The target was a PLD-like domain-containing protein from Bacteroidota.

Target sequence: MKTNNIIGTIEISHEIENLIQDSFRTLIFVSPYLKITERIKSKLSIHLPKIDNCFFIYRKSELRNSERLWLESFSNIHLIEVKNLHSKVYLNDNKCILTSMNFYEYSQINNFEIGIIIDRKNDKESFEGVIEQILLMTKLSSNNIALQKELDKLSDFSAGKLFLEIRRITSENRLKDYENFCNEVRKIINIEINELYEDGSAILRRADLGQERYLKVFNTLK

Starting minibinder: MSREEMTRAEQAKEDYEELATIIKAMIDYAIEKGNYEKADELMEALKLLTDFYEEEMKEIEEEEKQ

Modelled complex:
């Protein structure tokens, strides 16, 4: 368990740079306003070739043309507009910064800013909760498919979410209605299989193989 | 076979067997891909379904006594 990770203005700026330096697959920047300073341009130019995808999620109509042109010069930078965005969240594969500070207000250090660092290894639940909020705020955005794929990689979407939803339904339906419980579980399973369409065919073929193979594996895992 | 021709107990059993078979196939797939964390979580989901099914069968048996 990590101790208190509350940080102030100067530390927030340094930790954003550390997120960029330490990323190996994914960078996500959520901020209503974007200012890409020369310092950040240099950092991103050095580190973008080694990562898979970088997402800038910003408030609709608040991205200046000069910033857009520079960001669009990279094939692995994705721009996502969100209506009514007020959140400031910066994350990579392992860490998240939740803060009051816009990206990148470093040059205006006369503001008192506060932030919290969430380390995935020490607080997986909070890290995944931030990811769920990013999915929610970008749900209606037109360019969100690549983001959804990367966030699925960052969170334990598959079995973890299925298990939590089944547990929730079990608590709510426990007393009275097994048929409705089964119908809800069927819906959740169908969503999982449909999202993995190519793999979903393999799952359905395995269901036809008979139960003996599955019982053998089941007993081994216990 | 029509669900309209089945007893409540037969219906509960068919629903359980369908869902359990699919979840077991998902466990097998997760193991083949080396995703043992997912396989463990799917096994917990199967346990929850099984527990609810067993509780439903108890309730059906108690109602048939009345």
């Amino acid at each position: 368990m990590k101790t208190n990770n509350i940080i102030g203005t100067i530390e927030i700026s340094h930790e954003i740079e550390n997120l960029i330096q330490d990323s190996f697959r994914t960078l996500i920047f959520v901020s209503p306003y974007l200012k890409i300073t020369e310092r950040i341009k240099s950092k991103l130019s050095i580190h973008l070739p080694k990562i898979d995808n970088c997402f800038f999620i910003y408030r609709k109509s608040e991205l200046r043309n000069s910033e857009r042109l520079w960001l669009e010069s990279f094939s692995n930078i994705h721009l996502i507009e969100v209506k009514n965005l007020h959140s400031k969240v910066y994350l990579n594969d392992n860490k998240c910064i939740l803060t009051s500070m816009n990206f990148y207000e470093y040059s205006q250090i006369n503001n008192f800013e506060i932030g919290i660092i969430i380390d995935r290894k020490n607080d997986k639940e909070s890290f995944e909760g931030v990811i769920e909020q990013i999915l929610l705020m970008t749900k209606l955005s037109s360019n969100n498919i690549a983001l959804q794929k990367e966030l699925d990689k960052l969170s334990d979407f598959s079995a973890g979410k299925l298990f939590l939803e089944i547990r929730r339904i079990t608590s709510e339906n426990r007393l009275k209605d097994y048929e409705n419980f089964c119908n809800e579980v069927r819906k959740i399973i169908n969503i999982e299989i449909n999202e993995l369409y190519e793999d979903g065919s393999a799952i359905l073929r395995r269901a036809d193989l008979g139960q003996e193979r599955y019982l053998k594996v089941f007993n081994t895992l216990k | 076979m029509s669900r309209e021709e089945m007893t409540r107990a037969e219906q509960a059993k068919e629903d359980y067997e369908e869902l359990a078979t699919i979840i077991k196939a998902m466990i097998d797939y997760a193991i083949e891909k080396g995703n043992y964390e997912k396989a463990d979580e799917l096994m917990e989901a199967l346990k929850l379904l099984t527990d609810f099914y067993e509780e439903e069968m108890k309730e059906i048996e108690e109602e048939e006594k009345q």

Nothing was measured in the lab: every structure and every effect described here was a computed prediction.

The first variant combined E41D, L48F and L49W in the binder's second helix, and was predicted to diminish binding sharply. Leu48 had rested against the target's Phe163, Ile166 and Arg167, and Leu49 against its Phe181, while Glu41 only grazed the surface. The variant could not be placed reliably on the target. Crowding by the two aromatic rings was plausible, though no mutation could be singled out.

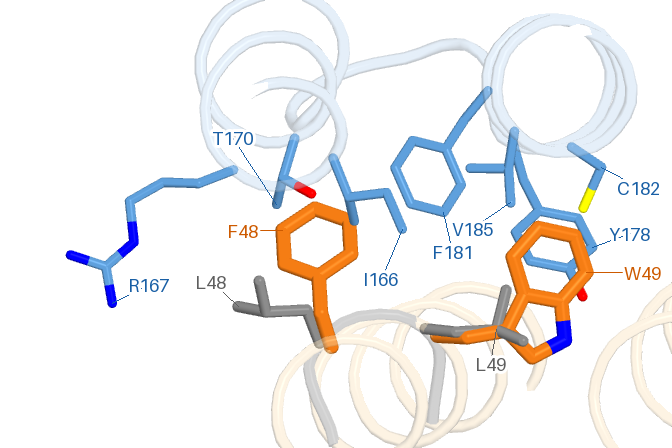
L48F and L49W overlaid on the earlier pose near target Ile166, Arg167 and Phe181, with old side chains gray, new ones orange and target residues blue. Here and below, any dashes link polar atoms that lie close in one sampled model; only those that persist from model to model count as bonds in the text.

I27Y with D40I left predicted binding essentially unchanged. Neither position made a lasting contact with the target before or after, which probably explained why such different side chains were tolerated. The starting design was kept.

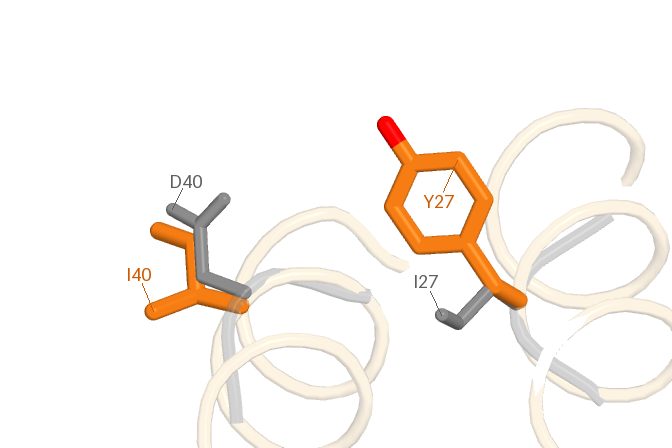
D40I and I27Y, with no target residue near enough to draw.

On its own, E32M was predicted to diminish binding. Binder Glu32, in the first helix, had formed a salt bridge with target Arg206, and the mutant had no dependable pose. Methionine is similar in length but uncharged, so the charge seemed to be what mattered.

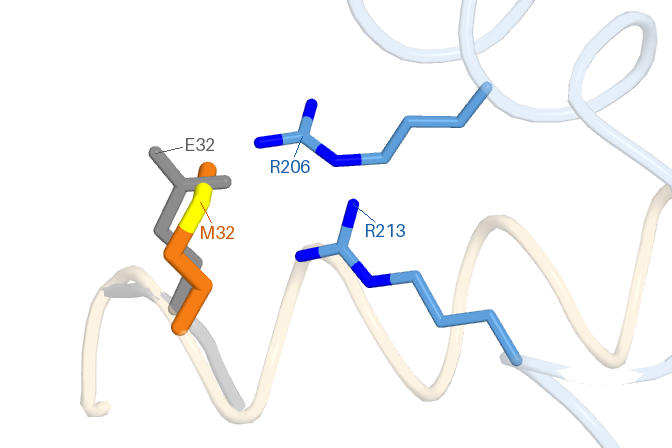
E32M overlaid on the earlier pose, beside target Arg206 and Arg213.

A variant carrying A25L, E41D and F52Y was predicted to diminish binding. Binder Ala25 had nestled against target Ile203, Arg206 and Ala207, and binder Phe52 against target Arg174, Tyr178 and Phe181. The new binding mode was uncertain. Either site might have lacked room for a larger side chain, but the shorter acid at position 41 could also have contributed.

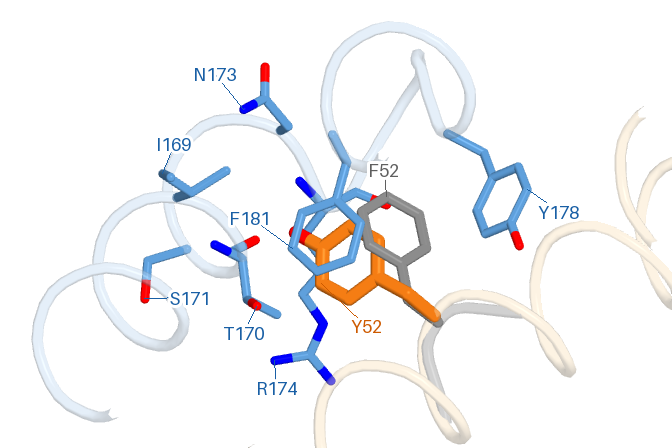
F52Y overlaid on the earlier pose, among target Thr170, Arg174, Tyr178 and Phe181.

Pairing D15F with A25F was predicted to diminish binding. Binder Asp15 had touched target Cys182 and formed a salt bridge with Arg186, which phenylalanine cannot do. The other ring replaced the closely surrounded Ala25. With no trustworthy pose to inspect, lost charge and added bulk both remained possible causes.

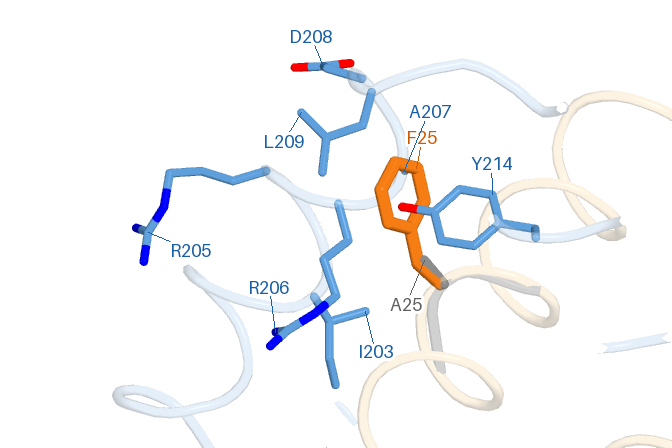
A25F overlaid on the earlier pose, near target Ile203, Arg206, Ala207 and Tyr214.

Together, E32D, M43Q and L48D made no appreciable difference to predicted binding. Asp32 preserved the salt bridge to target Arg206, and position 43 stayed out of steady contact. Asp48 gave up leucine's contacts with target Phe163 and Ile166 but paired with the charge of Arg167, possibly an even trade, and the binder shifted its position. The starting design remained the best design so far.

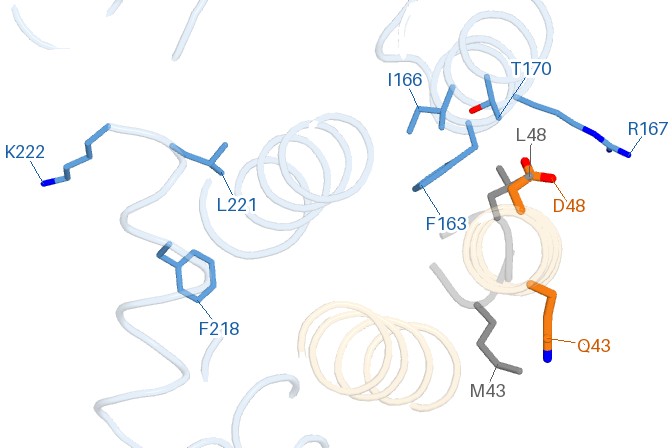
L48D and M43Q, shown with target Phe163, Ile166, Arg167 and Phe218.

The single mutation K38Y was predicted to boost binding. Lys38, in the binder's second helix, had formed a salt bridge with target Glu192. Tyrosine hydrogen-bonded to the same glutamate and also lay against it and target Ala159. The ring apparently added contact surface while the hydroxyl retained a polar link. This variant became the best design so far.

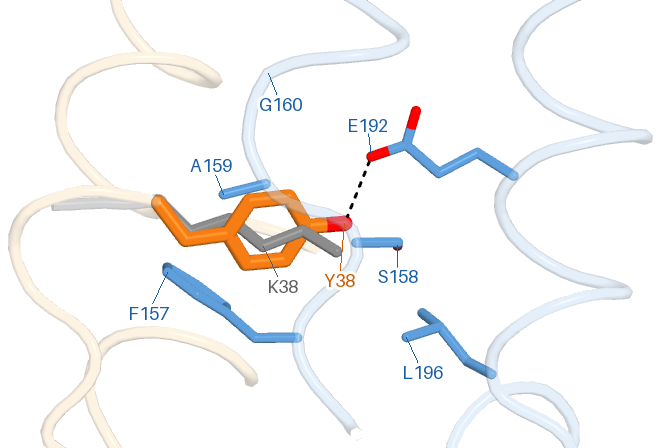
K38Y with target Ala159, Glu192 and Leu196.

Built on that design, A12L was predicted to diminish binding greatly. Binder Ala12 had sat against target Tyr178 and made a backbone hydrogen bond to it. No reliable pose emerged with leucine, which may have been too long for so close an approach.

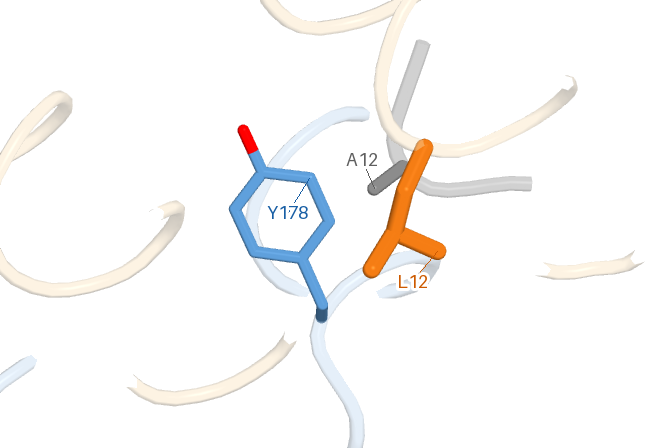
A12L beside target Tyr178.

The combination of A12V, K24M and E56V was predicted to boost binding substantially. Val12 and Val56 both kept contact with target Tyr178, although the backbone hydrogen bond from position 12 disappeared. Where Lys24 had only brushed target Tyr214, Met24 lay against both Tyr214 and Phe218. The binder moved, bringing its Glu17 and Thr21 onto target Leu215, and its Asp15 lost the bridge to target Arg186 while gaining contact with Tyr178. Nonpolar side chains probably suited these aromatic surfaces, with compact valine fitting at position 12 where leucine had not. The credit could not be divided, and all three mutations were carried forward.

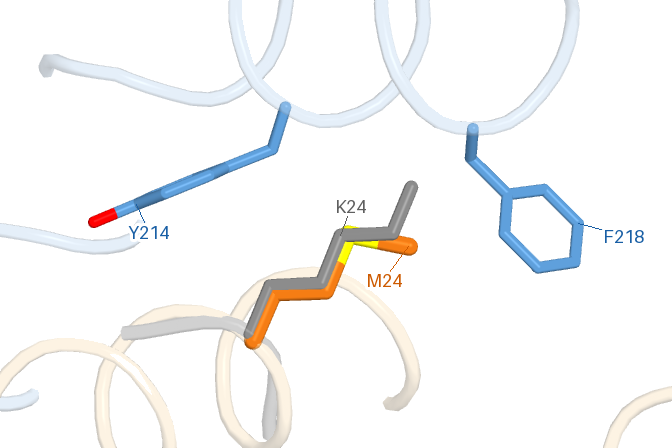
K24M beside target Tyr214 and Phe218.

Predicted binding held steady with R3A and L48E. Binder Arg3, in a loop, had made only a glancing contact with target Glu179, which alanine lost. Glu48 retained leucine's contacts with target Phe163, Ile166 and Arg167 and added a salt bridge to the arginine. The extra bridge brought no evident net gain, and the variant was set aside.

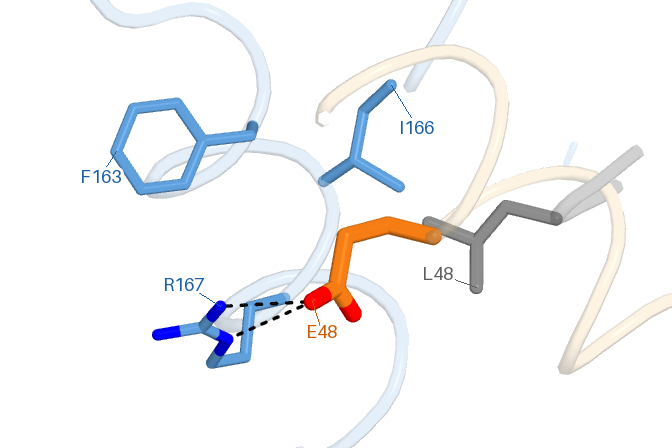
L48E with target Phe163, Ile166 and Arg167.

E32D, together with the reversion V56E, was predicted to diminish binding. Asp32 still bridged to target Arg206 and Glu56 still touched target Tyr178, so the direct contacts explained little. Elsewhere, binder Asp15 returned to target Arg186, while binder Ile22 and Tyr38 lost touch with target Ala207 and Leu196, respectively. Since E32D had been tolerated in an earlier combination, losing Val56 was the likelier, though unproven, cause.

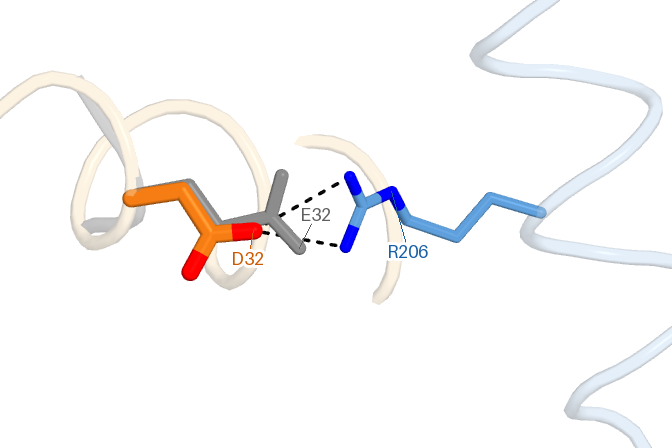
E32D beside target Arg206.

With R3K, A25S and E37N, binding was predicted to diminish. Lys3 and Asn37 had no persistent target partners. Ser25 kept alanine's contacts with target Arg206, Ala207 and Tyr214 and even added a hydrogen bond to the backbone of Ile203. The contacts did not account for the decline, although burying a hydroxyl can cost more than one hydrogen bond repays.

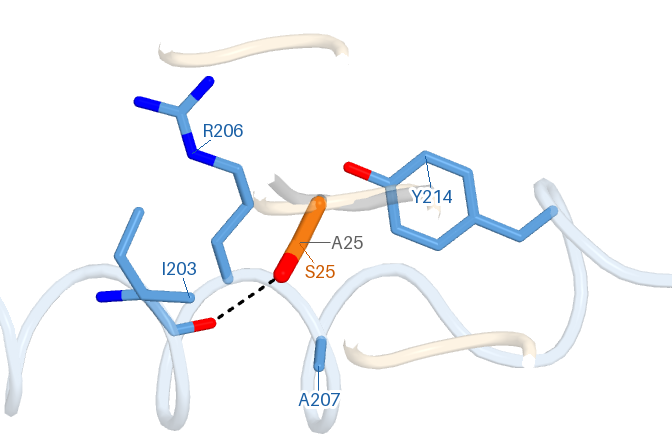
A25S among target Ile203, Arg206, Ala207 and Tyr214.

D15Y plus L48R was predicted to diminish binding severely. Binder Asp15 had lain against target Tyr178 and Cys182, and binder Leu48 against the patch containing target Arg167. The variant found no convincing placement. Arg48 might have been repelled by that arginine, and Tyr15 might have been too bulky, as suspected of other added rings.

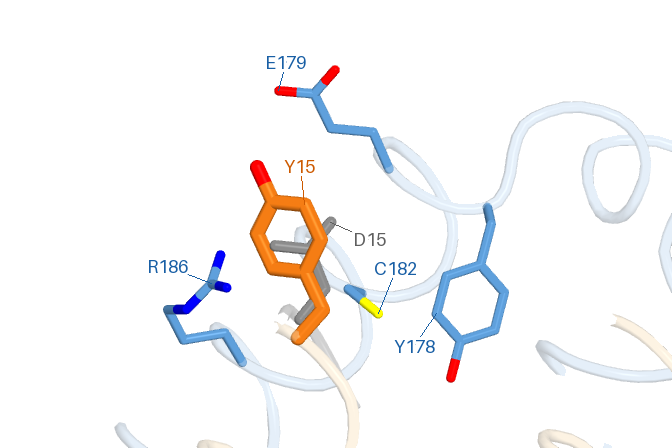
D15Y overlaid on the earlier pose, near target Tyr178, Cys182 and Arg186.

The neighbouring mutations D28Q and Y29F were predicted to diminish binding by a wide margin. Binder Asp28 had touched and hydrogen-bonded to target Tyr214, whereas Gln28 merely skimmed target Arg206. Phe29 kept tyrosine's contacts with target Tyr197 and Ile203 and also reached Arg206. The visible loss was therefore at position 28, though the missing hydroxyl at 29 was not tested separately.

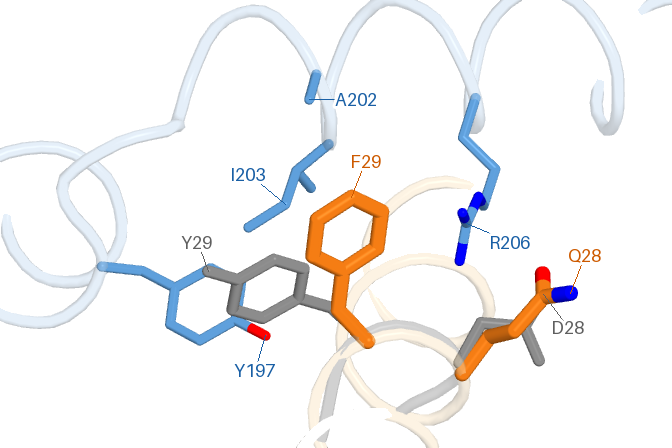
Y29F and D28Q with target Tyr197, Ile203 and Arg206.

A variant pairing L48E with E55K was predicted to boost binding. Glu48 lost leucine's contact with target Phe163, stayed against Ile166 and Arg167, and formed a salt bridge with the latter. Lys55 scarcely reached Leu175 in a target loop, but binder Val56 and Glu59 now settled against that leucine, and binder Arg8 hydrogen-bonded to its backbone. Because L48E had been neutral alongside R3A, the gain may have come from E55K and the closer hold on this loop. Both mutations entered the best design so far.

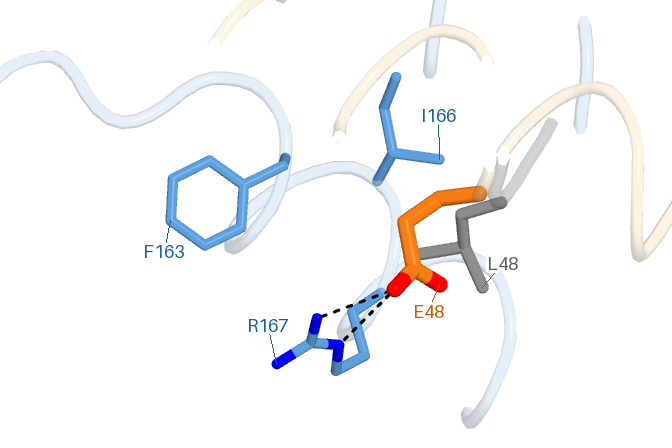
L48E near target Phe163, Ile166 and Arg167.

I23E alone was predicted to diminish binding steeply. Binder Ile23 had contacted target Leu162 and Ile189, and glutamate kept only Ile189. Binder Ile22 and Met26 also parted from target Ala207 and Tyr197, respectively. Placing a charge against this hydrophobic patch probably unsettled the middle of the first helix.

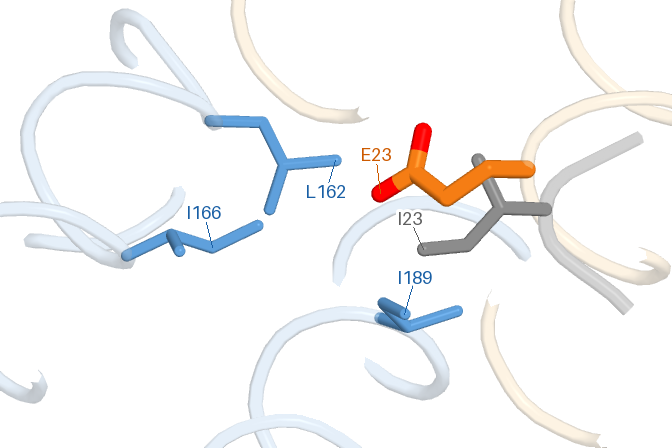
I23E with target Leu162, Ile166 and Ile189.

E41A combined with K55V was predicted to diminish binding strongly. In the best design so far, Glu41 lay against target Lys161 and Phe163 and formed a salt bridge with the lysine, whereas Ala41 hardly reached the surface. Position 55 remained marginal, but binder Arg8 and Val56 let go of target Leu175, and binder Asp28 lost its bridge to target Arg206. Either mutation, or both, could have been responsible.

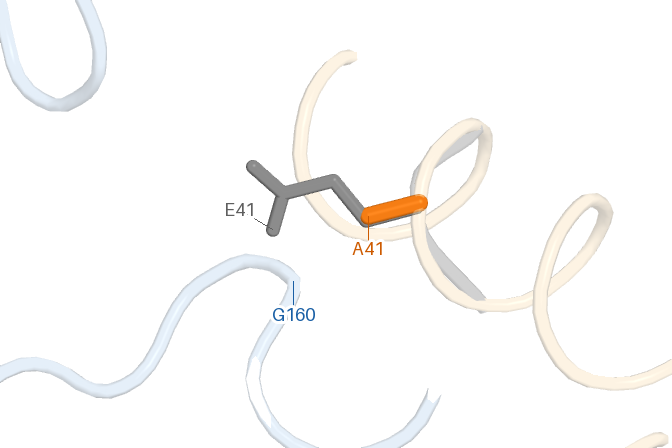
E41A beside target Gly160.

The best design overall carried A12V, K24M, K38Y, L48E, E55K and E56V. It had a confidently modelled interface and was predicted to bind far better than the starting design.

Final minibinder: MSREEMTRAEQVKEDYEELATIIMAMIDYAIEKGNYEYADELMEALKELTDFYEKVMKEIEEEEKQ

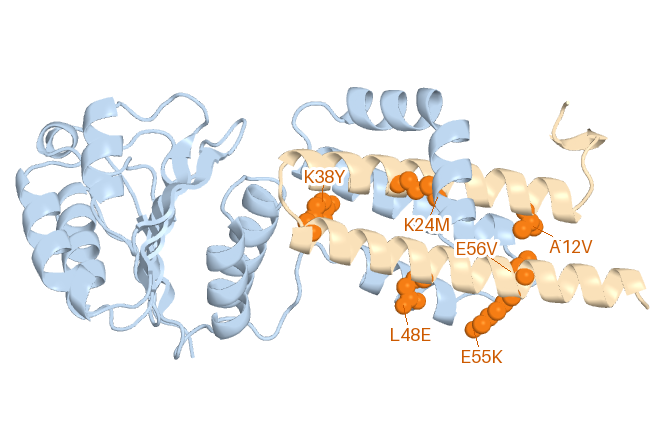
The whole final complex, with the target pale blue, the binder pale orange and side chains that differ from the start as orange spheres.

Overall, the predictions favored two binder helices presenting a hydrophobic face edged with well-matched charges. On that face, Leu19 and Ile23 covered the target's Val185, Leu162 and Ile189, while Leu49 and Phe52 met its Phe181. The largest gain came jointly from valines at binder positions 12 and 56, against target Tyr178, and methionine at 24, against target Tyr214 and Phe218. Tyrosine at 38, facing target Glu192, was the only mutation shown to help by itself.

Around the edge, the favored design had acids at binder positions 28 and 32 for target Arg206, at 41 for Lys161 and at 48 for Arg167, although leucine also served at 48. Lysine at binder position 55 accompanied closer contact with the target's Leu175 loop.

The clearest things to avoid in the binder were an acid at 23, leucine at 12 and loss of the charge at 32. On the weaker evidence of combined mutations, the predictions also disfavored anything larger than alanine at 25, aromatic rings at 15, arginine or phenylalanine at 48, and replacing Asp28 or Glu41.